# Reading a nanobody interface with acyl carrier protein

The target is acyl carrier protein: MSTVEERVKKIVCEQLGVKEGDVQLTSKFVEDLGADSLDTVELVMALEEEFETEIPDEEAEKITTVQDAIDYILANQ

The starting nanobody, numbered sequentially along its chain, is: QLQLVESGGGLVQAGGSMRLSCAASRNIDRYVMGWHRQAPGKQRELVAKILRNMTHYADSVKGRFTISRDNTKNTVYLQMNSLKVEDTAVYYCAAHRVHYSDEYWGQGTQVTVSS

Predicted starting complex, target first:
Amino acid sequence: MSTVEERVKKIVCEQLGVKEGDVQLTSKFVEDLGADSLDTVELVMALEEEFETEIPDEEAEKITTVQDAIDYILANQ
Amino acid sequence: QLQLVESGGGLVQAGGSMRLSCAASRNIDRYVMGWHRQAPGKQRELVAKILRNMTHYADSVKGRFTISRDNTKNTVYLQMNSLKVEDTAVYYCAAHRVHYSDEYWGQGTQVTVSS
Repeated sequence: MSTVEERVKKIVCEQLGVKEGDVQLTSKFVEDLGADSLDTVELVMALEEEFETEIPDEEAEKITTVQDAIDYILANQ
Repeated sequence: QLQLVESGGGLVQAGGSMRLSCAASRNIDRYVMGWHRQAPGKQRELVAKILRNMTHYADSVKGRFTISRDNTKNTVYLQMNSLKVEDTAVYYCAAHRVHYSDEYWGQGTQVTVSS
């Protein structure tokens, strides 16, 4: 059984092409993991698909770290 | 299944312009749409991609090529300006469904840039 944290990290690695060992909860998608603006839209969309949730644009703008993504999903289950 | 049909290729002189079109058989909002090209004897390479209104370009085409889309027609465009002989290739439209491994490709359209 995969935790929300495990599932989010997997999506981050798959979408951004980074290794699991390079991903920390404090990692920033753009500054630390090399995401560009298209990558961040794609990542948010992948999170919506995985967790069957909707992330409004204004909330997506606040999701800048791996922890931010996890926190949003947990708060919106 | 998503079907992709390219059009607009042909022969053009260096320095000229050309626009490629890719018609999709359904809504493309959840797909990363892109153009790839393959020159003779070379590997297929990404040219440009678009998701909603966000774009990415290969360094070799930045400032010369523009990818865009028209959601009402489920169509993606590649505007190619200041064409060079090295832009000669078969250009393929591609679609990748976000979060899934599904990939769809058109049949390709030939672009030939003459000096």

Every structure and binding outcome here comes from computation rather than experiment.

## CDR3 and CDR2 along the target's helices

Q: Does the nanobody substitution His99Phe help or hurt binding?

A: It hurts predicted binding badly. In the starting design, His99 of CDR3 rests against the target's Ile11, Ala46, Glu49 and Glu50, and hydrogen-bonds to Glu50. Phenylalanine offers a ring with no polar group, and the variant has no reliably modelled binding pose. Losing the hydrogen bond is a plausible cause. The start remains the parent sequence, the best design so far and the base for the next variant.

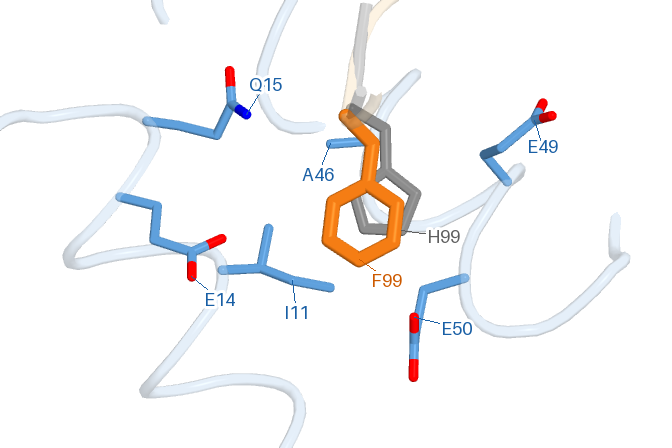
His99Phe, with the old side chain in gray, the new one in orange, and target residues including Ile11, Ala46, Glu49 and Glu50 in blue. These views use one predicted model apiece and draw its polar contacts as dashes; some don't hold up in repeat predictions, and the text doesn't count them.

Q: In which direction does Arg52Leu shift affinity?

A: Downward; predicted affinity drops sharply. Arg52, in the binder's CDR2, lies against the target's Met45. Leucine might seem a natural partner for methionine, but no convincing complex emerges. It is shorter, branched and uncharged, so reach or positive charge may matter on this acidic target.

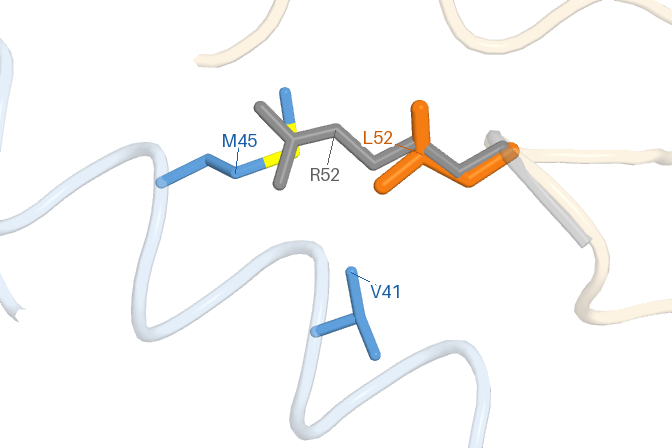
Arg52Leu beside the target's Val41 and Met45.

Q: Would Val98Tyr count as an affinity-maturing change?

A: No, it is predicted to erode affinity severely. Val98 in CDR3 nestles against Glu42, Met45 and Ala46 on a target helix. With tyrosine there, the nanobody's placement becomes uncertain, perhaps because the large ring cannot fit where the compact valine sits.

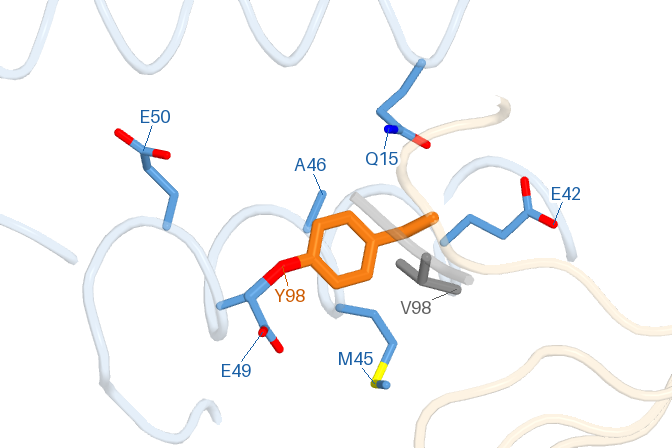
Val98Tyr among target residues including Glu42, Met45 and Ala46.

Q: What does Arg52Lys do to affinity for the target?

A: It raises predicted affinity. Lysine keeps arginine's contact with the target's Met45, adds one with Val41 and forms a salt bridge with Asp57. Its slim, flexible chain probably fits the hydrophobic surface better while still carrying a positive charge. Lys52 joins the parent sequence.

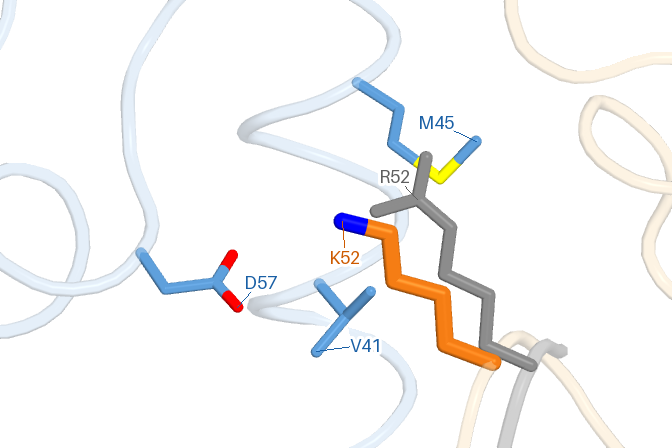
Arg52Lys with the target's Val41, Met45 and Asp57.

Q: If we make Val98Met, do we lose affinity?

A: Yes, computed affinity falls a long way. Valine's fit against the target's Glu42, Met45 and Ala46 gives way to a poorly defined complex. Methionine is hydrophobic too, but longer and unbranched, which suggests that a greasy side chain also needs a suitable shape here.

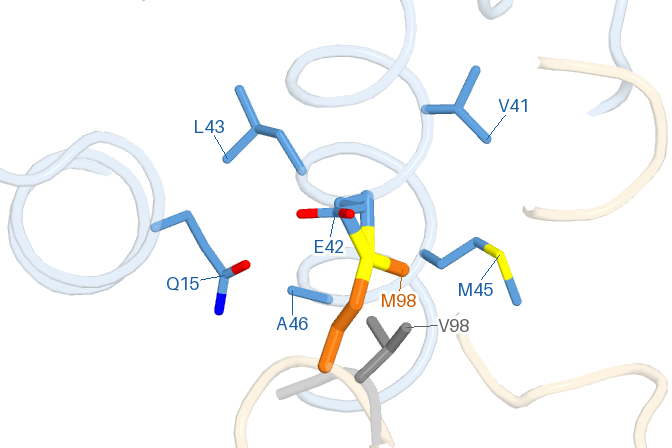
Val98Met near target residues including Glu42, Met45 and Ala46.

## CDR1 and the surface around the target's Met45

Q: Is Asp29Val a help or a hindrance to binding?

A: A major hindrance, according to the prediction. Asp29 in CDR1 only grazes the target's Met45, yet the valine variant cannot be placed on the target with any certainty. The contacts do not explain this. Aspartate might help shape the binder's own loop.

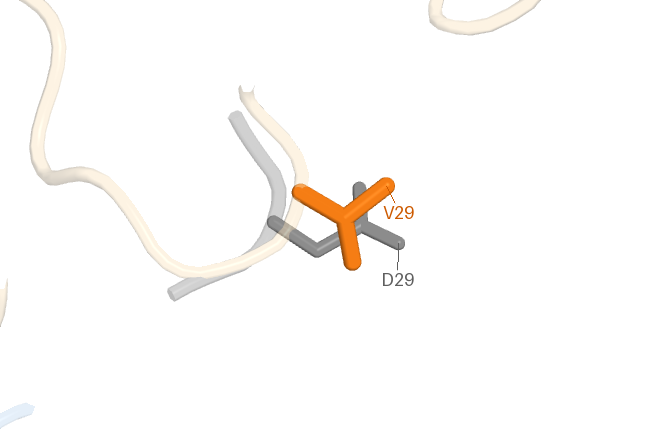
Asp29Val, with no target residue near enough to be drawn.

Q: Which way does Arg30Ser move affinity?

A: Steeply downward, by the computed result. Arg30 in CDR1 forms salt bridges with the target's Glu48 and Glu49, lies along Met45 and Glu49, and hydrogen-bonds to the Met45 backbone. The serine variant yields no dependable pose. A short, neutral side chain probably cannot replace either arginine's reach or its pairing with the acids.

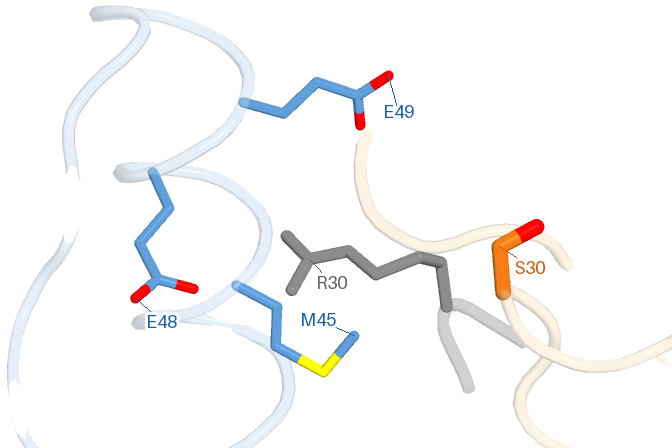
Arg30Ser facing the target's Met45, Glu48 and Glu49.

## CDR2 and the target's Leu38–Val41 patch

Q: Does Met54Tyr qualify as affinity maturation?

A: Yes, it is predicted to mature affinity. Both the old and the new side chain at this CDR2 position sit against the target's Ser37, Leu38 and Val41. Since the partners are unchanged, the contacts alone do not account for the gain, though a flat, rigid ring may cover the patch better than flexible methionine. Tyr54 is carried forward alongside Lys52.

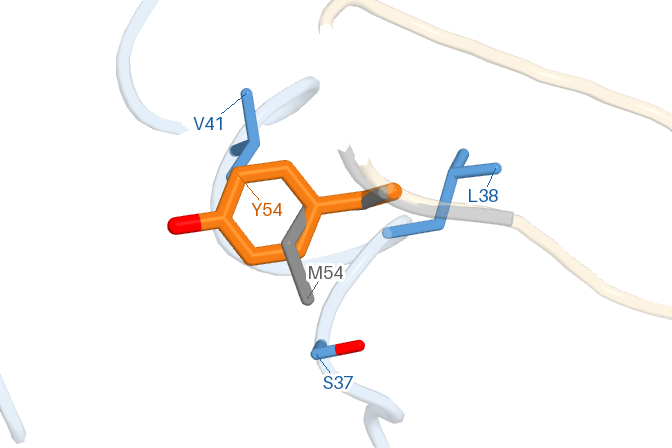
Met54Tyr next to the target's Ser37, Leu38 and Val41.

Q: What effect does Lys52Thr have on affinity?

A: It lowers expected affinity greatly. In the current parent sequence, Lys52 touches the target's Val41 and Met45, although the Asp57 salt bridge no longer appears. Threonine leaves the binding pose unresolved. It lacks the charge and is probably too short to reach the same surface.

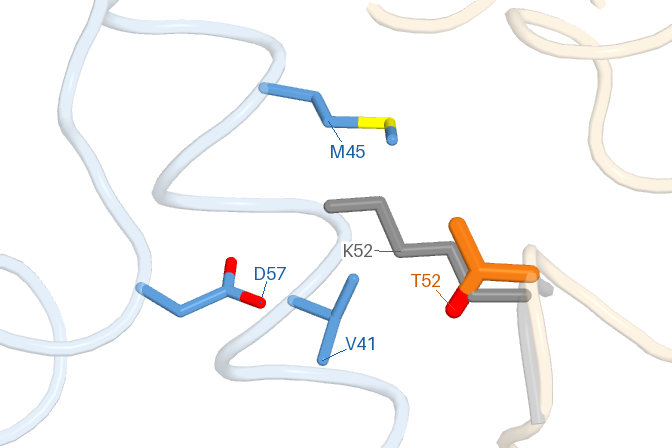
Lys52Thr with the target's Val41, Met45 and Asp57.

Q: Do we give up affinity with Lys52Val?

A: Yes, predicted affinity falls, though less than with threonine. Where lysine meets the target's Val41 and Met45, valine makes no consistent contact. Leucine, threonine and valine all fare worse than the long, positive residue they replace, but these variants cannot separate the value of length from that of charge.

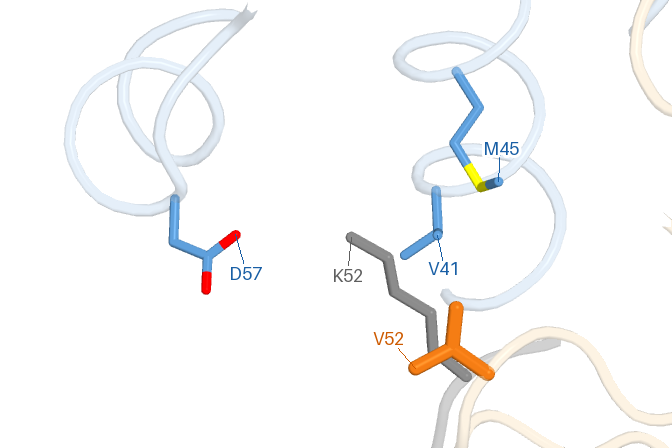
Lys52Val shown with target residues Val41, Met45 and Asp57.

Q: Does Leu51Ile hurt binding or help it?

A: It is predicted to hurt a great deal. Leu51 in CDR2 fits among the target's Leu38, Val41, Glu42 and Met45, whereas the isoleucine variant has no trustworthy bound arrangement. The two residues are isomers, so shape is the likely issue: isoleucine branches closer to the backbone.

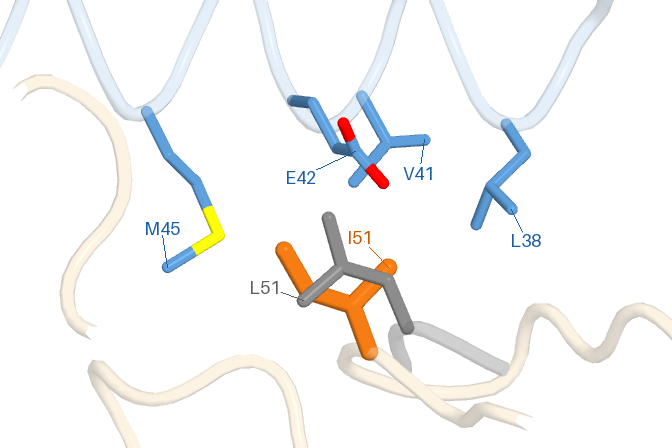
Leu51Ile among the target's Leu38, Val41, Glu42 and Met45.

## CDR3, CDR2 and the target's acidic side chains

Q: Does affinity move up or down with His99Leu?

A: Far down, in the prediction. Leucine cannot reproduce histidine's hydrogen bond to the target's Glu50, and it has no ring to lay against Ile11, Ala46 and Glu49. As with phenylalanine, no clear pose results. A purely nonpolar side chain seems ill suited to these glutamates.

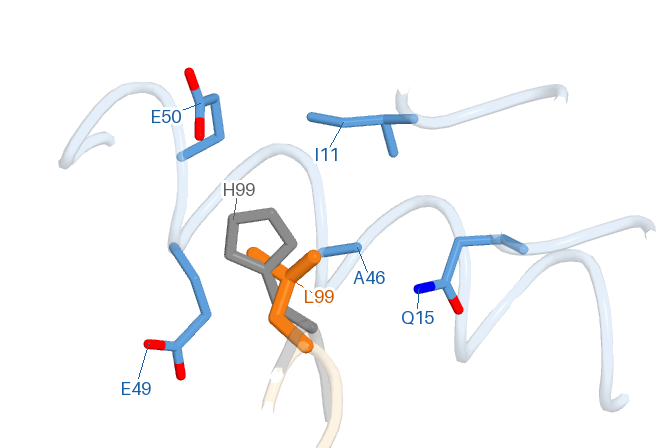
His99Leu near the target's Ile11, Gln15, Ala46, Glu49 and Glu50.

Q: Is Val98Thr an affinity-maturing substitution?

A: No, modelled affinity erodes sharply. Threonine is close to valine in size and shape, with a hydroxyl replacing one methyl group. Even so, the fit against the target's Glu42, Met45 and Ala46 is no longer reliably predicted. Burying a hydroxyl without a good partner may be costly, and together with the tyrosine and methionine variants this points to a site that prefers something both small and nonpolar.

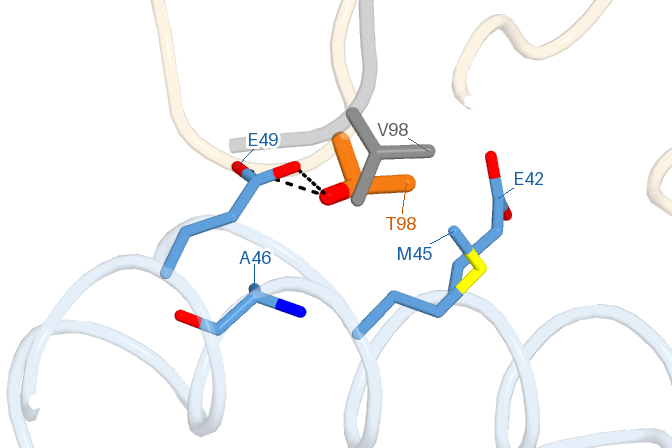
Val98Thr beside the target's Glu42, Met45, Ala46 and Glu49.

Q: What happens to affinity with His56Phe?

A: Predicted affinity is much lower. His56 in CDR2 hydrogen-bonds to Asp36, in a loop of the target. Phenylalanine merely brushes Asp36 and neighboring Leu38. The likely difference is histidine's ring nitrogens, which give the carboxylate a polar partner.

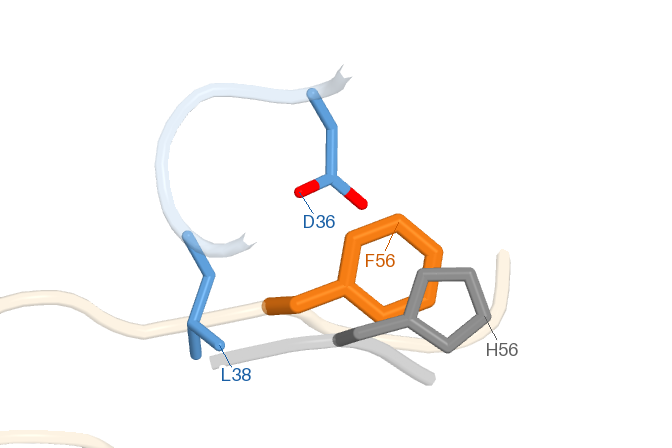
His56Phe with the target's Asp36 and Leu38.

Q: If we make Tyr100Leu, does it cost affinity?

A: Yes, the computed loss is large. Tyr100 in CDR3 has only a glancing contact with the target's Glu49, and leucine keeps no regular contact at all. Other binder residues change too: Arg30 and His99 stop packing against Glu49, while Arg97 gains a salt bridge to it. Tyrosine may help position its neighbors, a role the new salt bridge apparently cannot make up for.

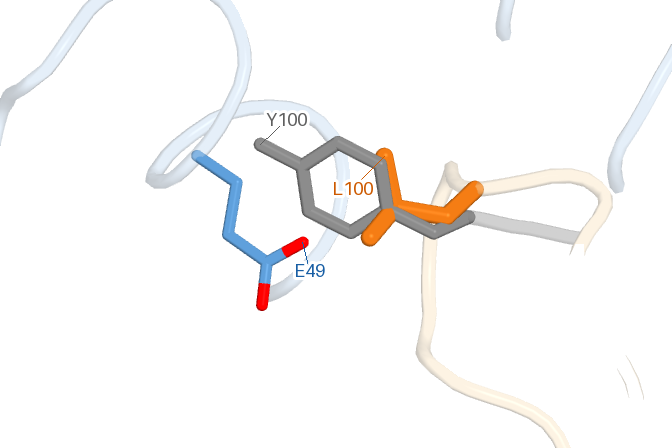
Tyr100Leu near the target's Glu49.

Q: Is binding helped or hurt by His56Asp?

A: Hurt, the prediction says, though less severely than by phenylalanine. The hydrogen bond to the target's Asp36 is replaced by two negative charges close together. Repulsion probably contributes, but what both substitutions at this position share is the loss of that bond.

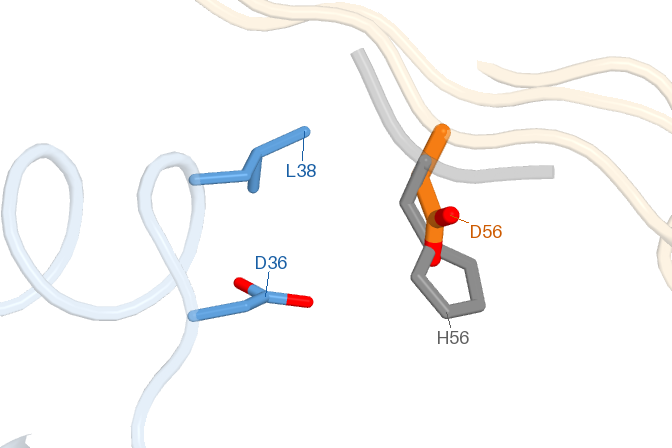
His56Asp beside the target's Asp36 and Leu38.

Q: In which direction does His99Tyr take affinity?

A: Upward; affinity is expected to rise. Tyrosine gives up the contact with the target's Ile11 but stays against Ala46, Glu49 and Glu50 and preserves the hydrogen bond to Glu50. Phenylalanine and leucine, tried in earlier parent sequences, cannot make that bond, so a ring bearing a donor looks like the useful combination. The contacts do not show why tyrosine beats histidine. Tyr99 enters the parent sequence.

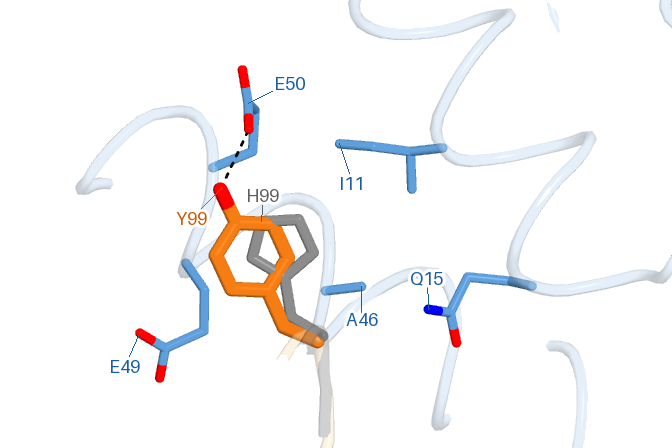
His99Tyr with the target's Ile11, Gln15, Ala46, Glu49 and Glu50.

## CDR2 beside the target's Leu38 and Glu42

Q: With Tyr99 in place, would Leu51Ile mature affinity?

A: No, it again erodes predicted affinity heavily. This time there is a pose to inspect: isoleucine retains the target's Leu38, Val41 and Met45 but loses leucine's contact with Glu42. A large loss in both backgrounds supports the idea that the position of the branch matters.

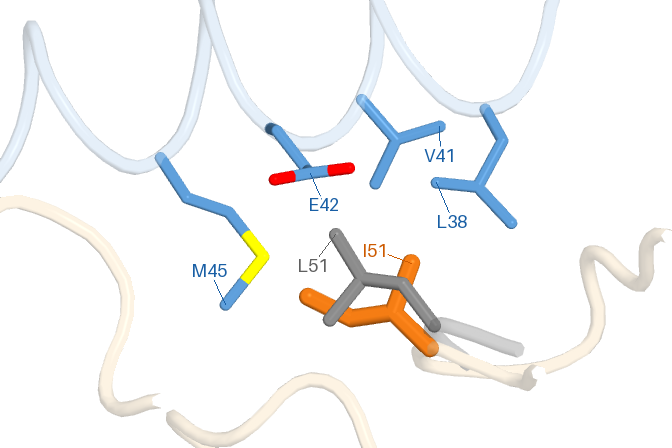
Leu51Ile shown with target residues Leu38, Val41, Glu42 and Met45.

Q: What does Lys49Arg do to affinity?

A: It leaves predicted affinity about the same. Lys49 in CDR2 leans on the target's Leu38, and arginine keeps that contact while adding salt bridges to Asp39 and Glu42. These bring no clear benefit, possibly because stripping water from the charged groups offsets their attraction. The parent sequence keeps Lys49.

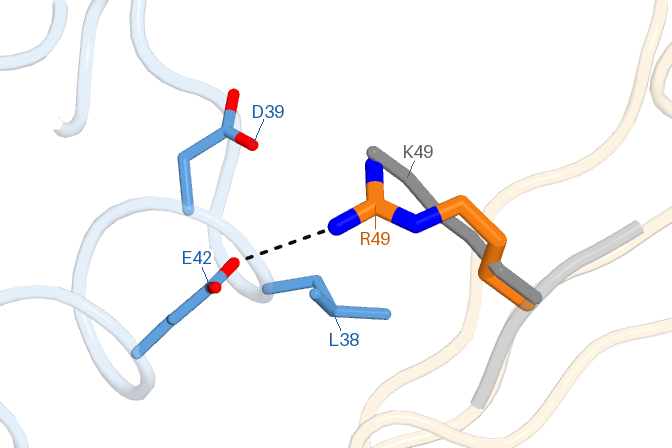
Lys49Arg near the target's Leu38, Asp39 and Glu42.

## The whole interface

The best design combines Arg52Lys, Met54Tyr and His99Tyr. It has a confidently modelled interface and is predicted to bind far better than the start.

Its sequence is: QLQLVESGGGLVQAGGSMRLSCAASRNIDRYVMGWHRQAPGKQRELVAKILKNYTHYADSVKGRFTISRDNTKNTVYLQMNSLKVEDTAVYYCAAHRVYYSDEYWGQGTQVTVSS

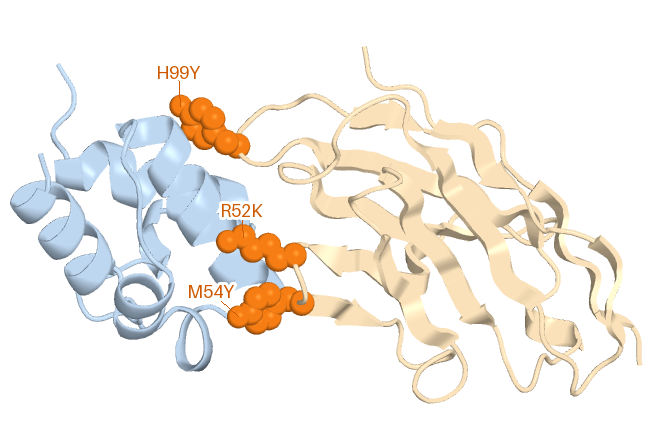
The final complex, with the target in pale blue, the binder in pale orange and the side chains that differ from the start as orange spheres.

The predictions favor a binder that covers the target's hydrophobic Leu38, Val41, Met45 and Ala46 with closely fitting side chains. On the nanobody, that means leucine at 51, tyrosine at 54 and a small, nonpolar valine at 98. Position 52 does best with a long, positive residue, lysine ahead of arginine, although only its contact with the target's Met45 persists in the final model.

For the surrounding acids, the predictions favor specific polar partners: binder Arg30 for the target's Glu48 and Glu49, binder His56 for Asp36, and binder Tyr99 for Glu50. Binder position 49 accepts lysine or arginine. The nanobody's Asp29 and Tyr100 are worth keeping despite their faint contacts, while its Val32, which touches the target's Glu42, is untested.

The changes to avoid, by the same predictions, are removing hydrogen-bond donors at 56 or 99, putting shorter neutral residues at 30 or 52, placing an acid beside the target's Asp36, adding bulk or polarity at 98, and moving the branch at 51. On this surface, even a conservative substitution can carry a large predicted cost, and extra salt bridges do not guarantee a gain.